The target was a SirB1 N-terminal domain-containing protein from unclassified Candidatus Eisenbacteria: MTAPENIRADFVQMVSRPDEALELARVALLVAAESDLDVDIDGELRQLEGWADELKGRITPDLNNLQKLARLRSFVFDDLGFRGDRRDYYSPSNSLLHQVMKRRRGIPLTLSIVFMELGWRIGIPFEGVAFPGHFLVRLPGEPRDLLLDPYKRGMMVHEEDCRQMLLESTGGRLSYDPALTASVGKRDVVARLLHNLKGAYLRAGDDAQALAAVERLLVLAPDDREEIRDPESADRETIEGHVRTLRQLLSSLN

The starting design was a 66-residue minibinder: MSEEDMNPEEKKELRRKKIVDVILKENRYMEFKRYLKRFGGKTKEAKAILAELEREIKAGKEDVGL

Folding the sequences together gives this model.
């Protein structure tokens, strides 16, 4: 068991790396470990590697990415039994990767993390897609890219599905635009995980854990002194405000 | 149950819930600003959503004294 200060320091060091050197599963487990001192990060990563080794036994050199995708989908959603958590969707446990791996239940984001991590280990070049209200996975390809939904067993997502998701998330207030399906880096995946975890802890009444999530969001939103020329600078100010507000709530309740 | 029937702990929890609602609306505001950035700030619909959220956030902050 690692002390909480060491876990936070490891998080900070990892997310300071270039995006391609960011170990997404390790960061997600560092996030979980601040909430659950029983997390064995290296043990969970070894389990992920064991799953990847088993999956590699089903891959032959001749398979293309679509054939690898079919093997991956069957392995993750049939053999390992991962599926969406419809009963307790907003539970913090669906954003804590060790719990997602243990329970085989998650939300679109955390199922996508498992799916991409295993896919990367068999050579599928997955990218994350931070679609409004529903995280998706991109498989780059020819003649065109595919969008996939790990919450729906990794099935292909078409434009009509995106319109339905957008209708549900915005009440029809925003029109669909292909730009909404742009890929995001691993740093953005971590930010979305922390926003989800903040929301989950606020709903659960756990202001201390919500504060811990917001503090890590602040680490991800570094002070960009060069210019304040886009909405991301305003986002930092809002996140700092959430830190102050949550600290005040915790102090006044004592 | 009305606010006048609440004991001090119930009033304190109501205030906390109102503050949490403000935080969650600010999260939605940040999300829509990122959406607007992806469109280059062009859609009237996205700007209208941001303006509505700004008004709701302001009202919520005033209600709880933030």
């Amino acid at each position: 068991m690692t002390a909480p200060e060491n876990i936070r320091a490891d998080f900070v060091q990892m997310v300071s790396r270039p995006d391609e050197a960011l170990e997404l599963a390790r960061v997600a487990l560092l996030v979980a470990a601040e909430s659950d001192l029983d997390v064995d990060i290296d043990g969970e990563l070894r389990q992920l590697e064991g799953w990847a080794d088993e999956l590699k036994g089903r891959i032959t050199p001749d398979l293309n990415n679509l054939q690898k995708l079919a093997r991956l989908r069957s392995f993750v959603f049939d053999d390992l039994g991962f599926r969406g958590d419809r009963r307790d969707y907003y539970s913090p446990s669906n954003s804590l990767l060790h719990q997602v791996m243990k329970r085989r239940r998650g939300i679109p984001l955390t199922l996508s993390i498992v799916f991409m991590e295993l896919g990367w280990r068999i050579g599928i070049p997955f990218e994350g897609v931070a679609f409004p209200g529903h995280f998706l996975v991109r498989l780059p390809g020819e003649p065109r890219d595919l969008l996939l939904d790990p919450y729906k067993r990794g099935m292909m997502v078409h434009e009509e599905d995106c319109r339905q998701m957008l209708l549900e998330s915005t009440g029809g207030r925003l029109s669909y635009d292909p730009a909404l399906t742009a890929s995001v880096g691993k740093r953005d995946v971590v930010a979305r995980l922390l926003h989800n975890l903040k929301g989950a802890y606020l709903r659960a009444g756990d202001d201390a854990q919500a504060l811990a999530a917001v503090e890590r969001l602040l680490v991800l939103a570094p002070d960009d002194r060069e210019e304040i020329r886009d909405p991301e600078s305003a986002d930092r100010e809002t996140i700092e405000g959430h830190v102050r507000t949550l600290r005040q709530l915790l102090s006044s309740l004592n | 149950m009305s606010e006048e029937d609440m004991n001090p702990e119930e009033k304190k929890e109501l205030r906390r819930k109102k503050i949490v609602d403000v935080i969650l609306k600010e999260n939605r505001y940040m999300e829509f600003k990122r959406y607007l950035k992806r469109f280059g700030g062009k859609t009237k619909e996205a700007k209208a959503i941001l303006a509505e959220l700004e008004r709701e956030i302001k009202a919520g902050k005033e209600d709880v004294g933030l």

The binder laid its long first helix across a site made of target helices and loops. At one end, binder Arg16 formed a salt bridge with target Asp207, while Ile19, Val20 and Ile23 met a largely hydrophobic patch formed by target Leu202, His242, Leu246 and Leu249. The middle of the helix faced more polar ground, including target Lys198, Asp235 and Thr238. Its far end, together with the second helix, met the target stretch from Ser169 to Leu180.

All structures and binding outcomes here were computed, and none was measured. Each round added mutations to the baseline, meaning the best design up to that point, and was judged against it.

Round 1 changed binder Glu26 to Trp and Asn27 to Ser. The variant was predicted to bind the target worse, so the starting design remained the baseline. Glu26 had rested against target Thr238 and His242 and formed a hydrogen bond with the histidine. Trp26 kept those neighbours but lost the bond, while Ser27 still hydrogen-bonded to target Lys198, as the asparagine had. A bulky ring may have suited this polar spot poorly, or the shorter serine may have been a poorer partner for the lysine. With the mutations made together, neither could take the blame alone.

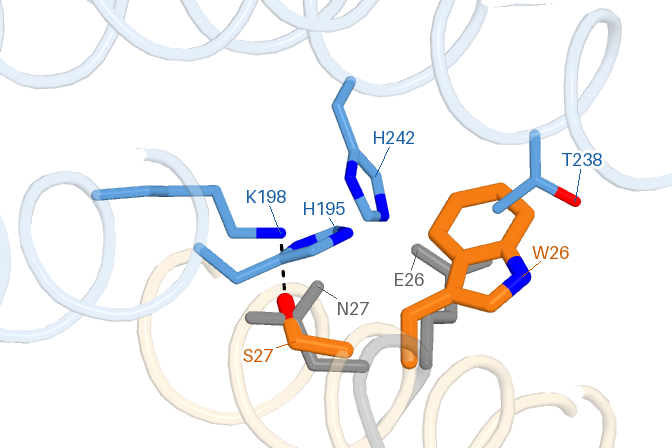
Glu26 to Trp and Asn27 to Ser, with old side chains in gray, new ones in orange, and target His195, Lys198, Thr238 and His242 in blue. Dashes in these pictures mark polar contacts in a single prediction; the discussion ignores those that don't recur across predictions.

Round 2 changed Arg16 to Ser and Phe32 to Ser. Put simply, the pair made the modelled binder stick less tightly, and it was dropped. Besides pairing with target Asp207, Arg16 had lain against Gly205 and hydrogen-bonded to the backbone of Leu202. Ser16 merely grazed target Leu249, and Ser32 lost the phenylalanine's contact with target Thr170. Elsewhere, binder Tyr35 parted from target Leu180, and Lys37 from target Asp230. Serine has neither the reach nor the charge of arginine, which offered a plausible explanation, though the two mutations were not separated.

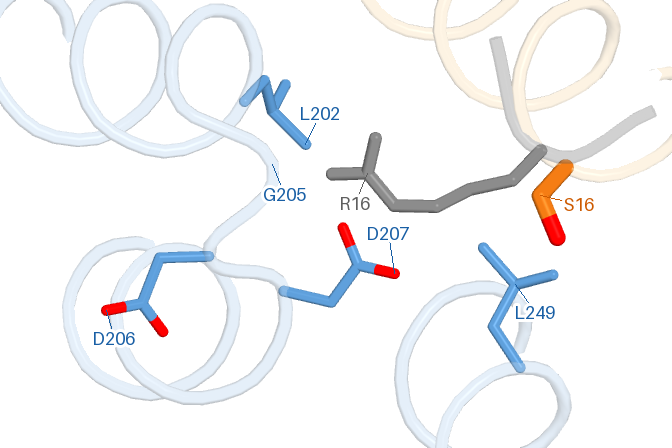
Arg16 to Ser beside target Leu202, Gly205, Asp206, Asp207 and Leu249.

Round 3 changed Asn27 to Asp. Predicted engagement of the target intensified, and this variant became the baseline. Aspartate is nearly the same shape as asparagine but carries a negative charge, and the hydrogen bond to target Lys198 became a salt bridge. Binder Phe32 also gained contact with target Leu174. The new charge pair apparently outweighed the losses elsewhere, as Ile23 left target Leu202 and Lys37 gave up its salt bridges to target Asp230 and Glu232.

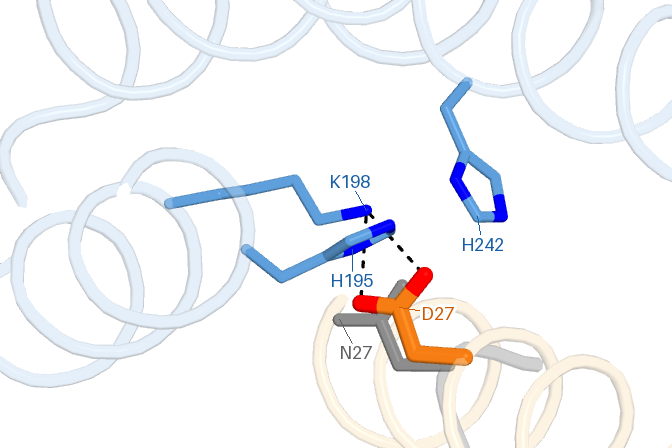
Asn27 to Asp with target His195, Lys198 and His242.

Round 4 changed Phe39 to Leu. For this variant, the computed interface bound better, and Leu39 joined Asp27 in the baseline. The phenylalanine had touched target Asp177, Ala179 and Leu180, and the leucine kept Asp177 and Leu180. Next door, binder Arg38 gained hydrogen bonds to the backbone of target Ala130 and Leu180, while Phe32 lost target Leu174. A smaller hydrophobic side chain may have let this end of the helix settle more comfortably, even though it touched less of the target itself.

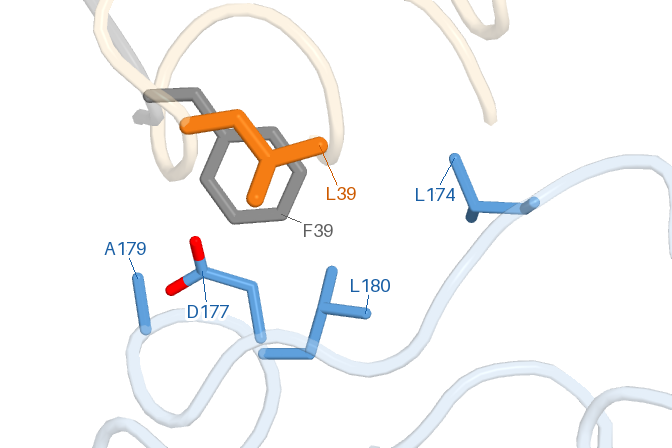
Phe39 to Leu among target Leu174, Asp177, Ala179 and Leu180.

Round 5 changed Tyr35 to His. The variant was expected to bind about equally well, so the tyrosine stayed. Either ring sat against target Pro132 and Leu180, suggesting that a smaller ring could do the same job. Nearby contacts shifted without a clear net effect: binder Glu45 gained packing against target Arg173 but lost its packing and backbone hydrogen bond at Ser175, and Arg38 lost its bond to target Leu180.

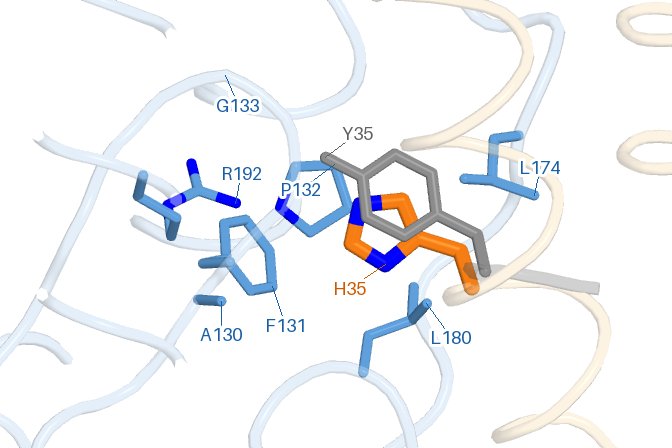
Tyr35 to His, with target residues including Pro132, Leu174, Leu180 and Arg192.

Round 6 changed Met30 to Val. In short, the binder was predicted to stick far less tightly, and the mutation was rejected. Met30 had nestled against target Asp235 and Thr238, near the middle of the interface. The valine variant could not be placed on the target reliably, so there were no new contacts to compare. Methionine is long and flexible, whereas valine is short, branches close to the backbone and is less at home in a helix. Lost reach, a less stable helix or both could have accounted for so large a drop.

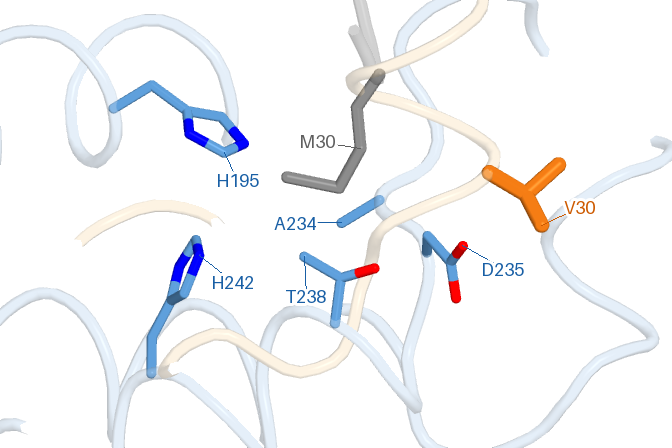
Met30 to Val, overlaid on the baseline's pose, with target His195, Ala234, Asp235, Thr238 and His242.

Round 7 changed Leu24 to Phe and Thr43 to Asn. Modelled engagement of the target strengthened, and both mutations entered the baseline. Leu24 had reached only target Leu202, whereas the broader phenylalanine spread across Gly199, Leu202 and Arg203. Glycine has no side chain, so it can leave room on a helix surface for a flat ring. In the binder's loop, Thr43 had made no lasting contact and Asn43 only brushed target Leu174, while nearby Glu45 gained packing against target Arg173. The contacts made Phe24 a plausible contributor, but the gain could be credited only to the pair.

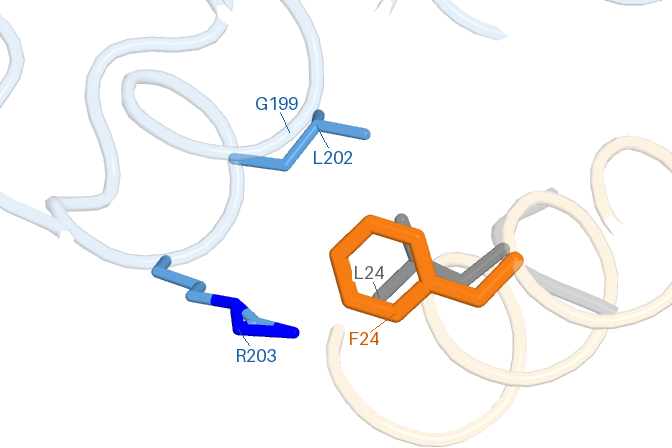
Leu24 to Phe beside target Gly199, Leu202 and Arg203.

Round 8 changed Glu26 to Gln. For this variant, the predicted interface bound much as before, and Glu26 was retained. Glutamine preserved both the packing against target Thr238 and His242 and the hydrogen bond to His242. The negative charge therefore seemed to matter little here, in contrast to position 27, which faced a lysine.

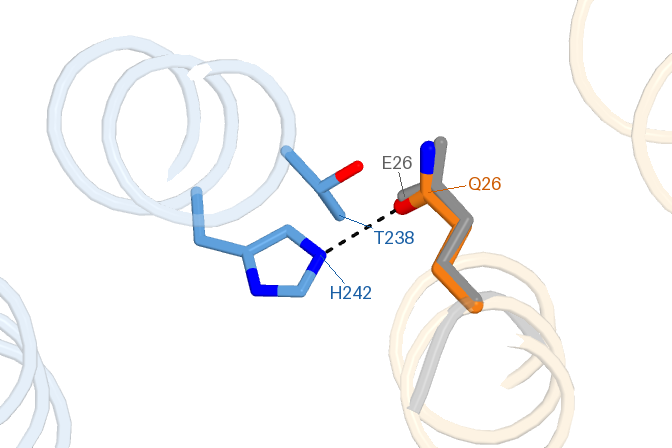
Glu26 to Gln with target Thr238 and His242.

Round 9 changed Arg28 to Lys. The variant was computed to bind about as well as the baseline, which stood. Arg28 had donated a hydrogen bond to the backbone of target Ser169, while Lys28 kept the positive charge but found no regular partner on the target. That bond was probably worth little, as is common for polar groups that can bond to water instead.

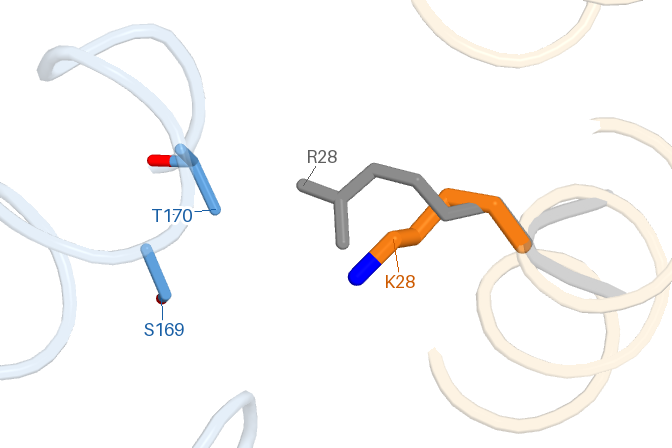
Arg28 to Lys near target Ser169 and Thr170.

Round 10 changed Phe32 to Ile. Put simply, the modelled binder stuck about as tightly as before, and Phe32 stayed. The isoleucine did not maintain the ring's contact with target Thr170. Meanwhile, binder Lys12 gained a hydrogen bond to the backbone of target Ser252, and Tyr35 came against target Leu174. Either the Thr170 contact was minor or these gains made up for it.

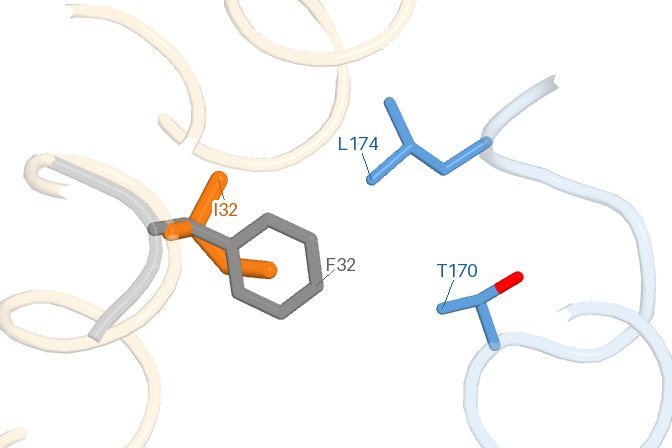
Phe32 to Ile near target Thr170 and Leu174.

Round 11 changed Glu26 to Ser and Arg38 to Met. Predicted engagement persisted essentially unchanged, and neither mutation was kept. Ser26 lost the hydrogen bond and only skimmed target Thr238 and His242. Met38 replaced the arginine's bonds to the backbone of target Ala130 and Leu180 with packing against Leu180. Binder Arg34 took over bonding to Ala130, but left its salt bridge with target Asp235 and approached the like-charged target Arg192. Binder Lys33 also lost a hydrogen bond to the backbone of target Pro231. The contacts did not explain why so much rearrangement made so little difference.

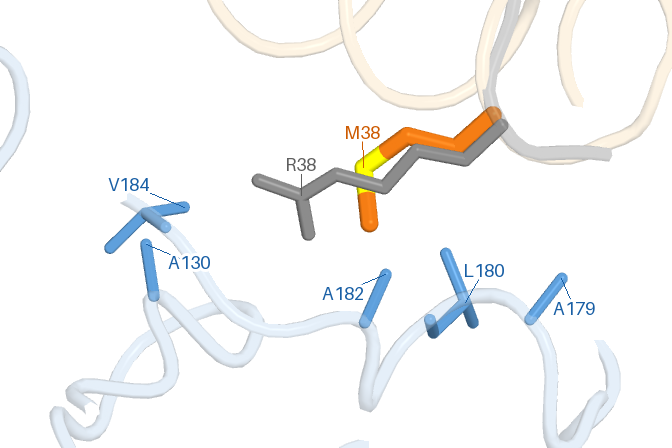
Arg38 to Met with target Ala130, Ala179, Leu180, Ala182 and Val184.

Round 12 changed Arg38 to Ile. For this variant, the computed interface bound no differently to any clear degree, and the baseline held. Ile38 leaned on target Ala179 in place of the arginine's backbone hydrogen bonds, and binder Arg34 again lost its salt bridge with target Asp235. This patch offered nonpolar side chains as well as backbone oxygens, so hydrophobic contact may have been a fair trade for hydrogen bonding.

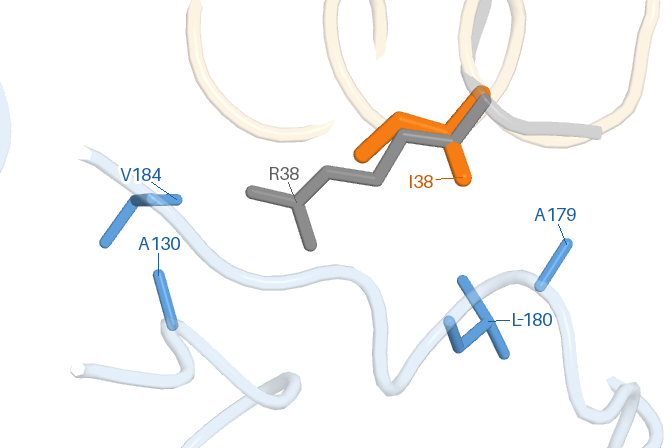
Arg38 to Ile with target Ala130, Ala179, Leu180 and Val184.

Round 13 changed Glu45 to His, in the binder's second helix. The variant was predicted to bind about equally well and was not carried forward. Glu45 had lain along target Arg173, Leu174 and Ser175, hydrogen-bonding to the serine's backbone and side chain. His45 made only glancing contact with Arg173. Binder Tyr35 gained target Leu174, while Lys33 and Arg38 lost their bonds to target Pro231 and Leu180, respectively. The glutamate's network may have contributed less than its appearance suggested, perhaps because stripping water from a carboxylate is costly.

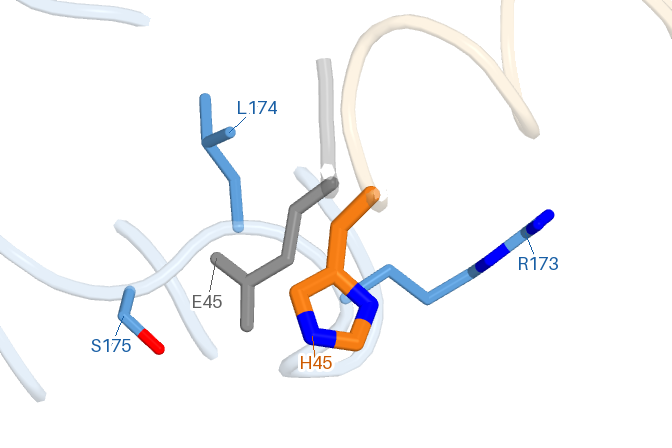
Glu45 to His beside target Arg173, Leu174 and Ser175.

Round 14 changed Asn43 to Phe. In plain terms, this was expected to make the binder stick less tightly, so Asn43 remained. Where the asparagine had lightly touched target Leu174, the ring pressed against Ser175. Binder Glu45 lost its packing against Leu174 and its hydrogen bond to the Ser175 backbone, Lys33 lost its bond to target Pro231, and Tyr35 gained Leu174. Because round 13 had shed similar contacts without penalty, those losses were an unlikely explanation on their own. A bulky hydrophobic group may instead have fitted poorly where the binder's loop met the target's.

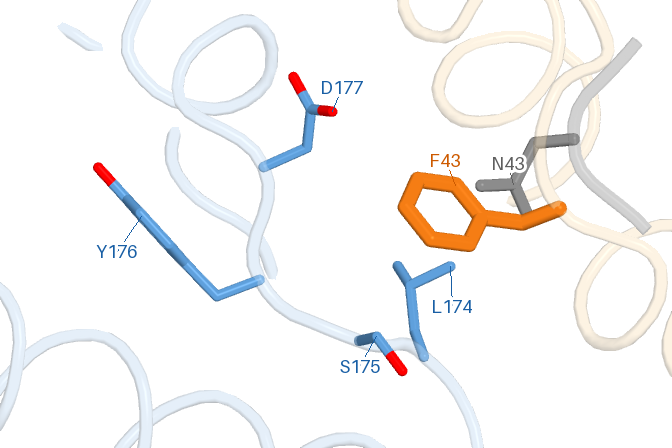
Asn43 to Phe beside target Leu174, Ser175, Tyr176 and Asp177.

Round 15 changed Arg38 to Trp. For this variant, the modelled interface bound about the same, and Arg38 was retained. The large ring covered target Leu180, Ala182 and Val184 but gave up the backbone hydrogen bonds, while binder Arg34 switched its salt bridge from target Asp235 to Asp188. As with methionine and isoleucine, nonpolar packing seemed able to stand in for the arginine's bonds without improving on them.

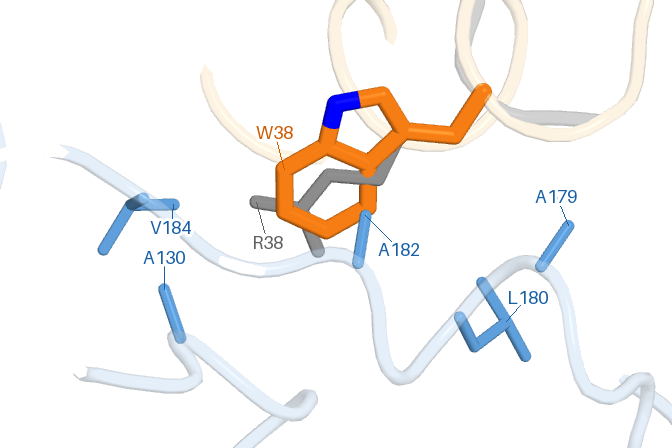
Arg38 to Trp with target Ala130, Ala179, Leu180, Ala182 and Val184.

The best design overall was the baseline set in round 7, which carried Leu24 to Phe, Asn27 to Asp, Phe39 to Leu and Thr43 to Asn. It was predicted to bind far better than the starting design, and its interface was modelled with confidence.

Its sequence was: MSEEDMNPEEKKELRRKKIVDVIFKEDRYMEFKRYLKRLGGKNKEAKAILAELEREIKAGKEDVGL

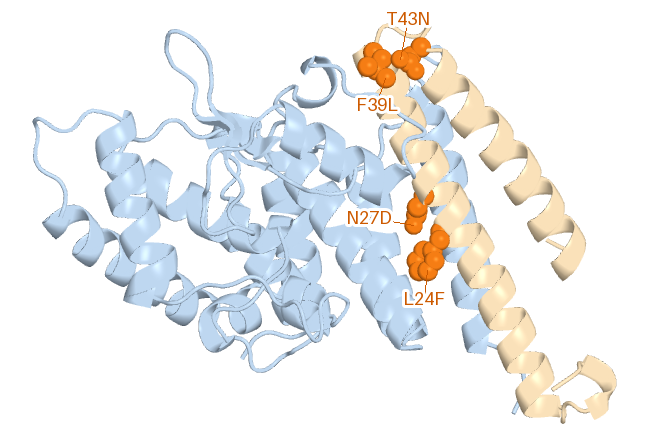
The whole final complex, with the target in pale blue, the binder in pale orange and the side chains that differ from the start as orange spheres.

Taken together, the predictions favored a binder anchored by the middle of its first helix, with a long, flexible methionine at position 30 against target Asp235, Thr238 and Ile239, and a negative charge at 27 facing target Lys198. At position 39, beside target Asp177 and Leu180, they preferred leucine to phenylalanine. On the evidence of paired mutations, they also favored an aromatic ring at 24 over target Gly199, Leu202 and Arg203, together with a small polar asparagine at 43, and keeping Arg16 opposite target Asp207.

Binder positions 26, 28, 32, 35, 38 and 45 each accepted at least one substitute with little change in predicted binding, even where contacts disappeared. The changes to avoid, according to the predictions, were a bulky ring at loop position 43, Trp26 combined with Ser27, serines at both 16 and 32, and above all the short, branched valine in place of Met30.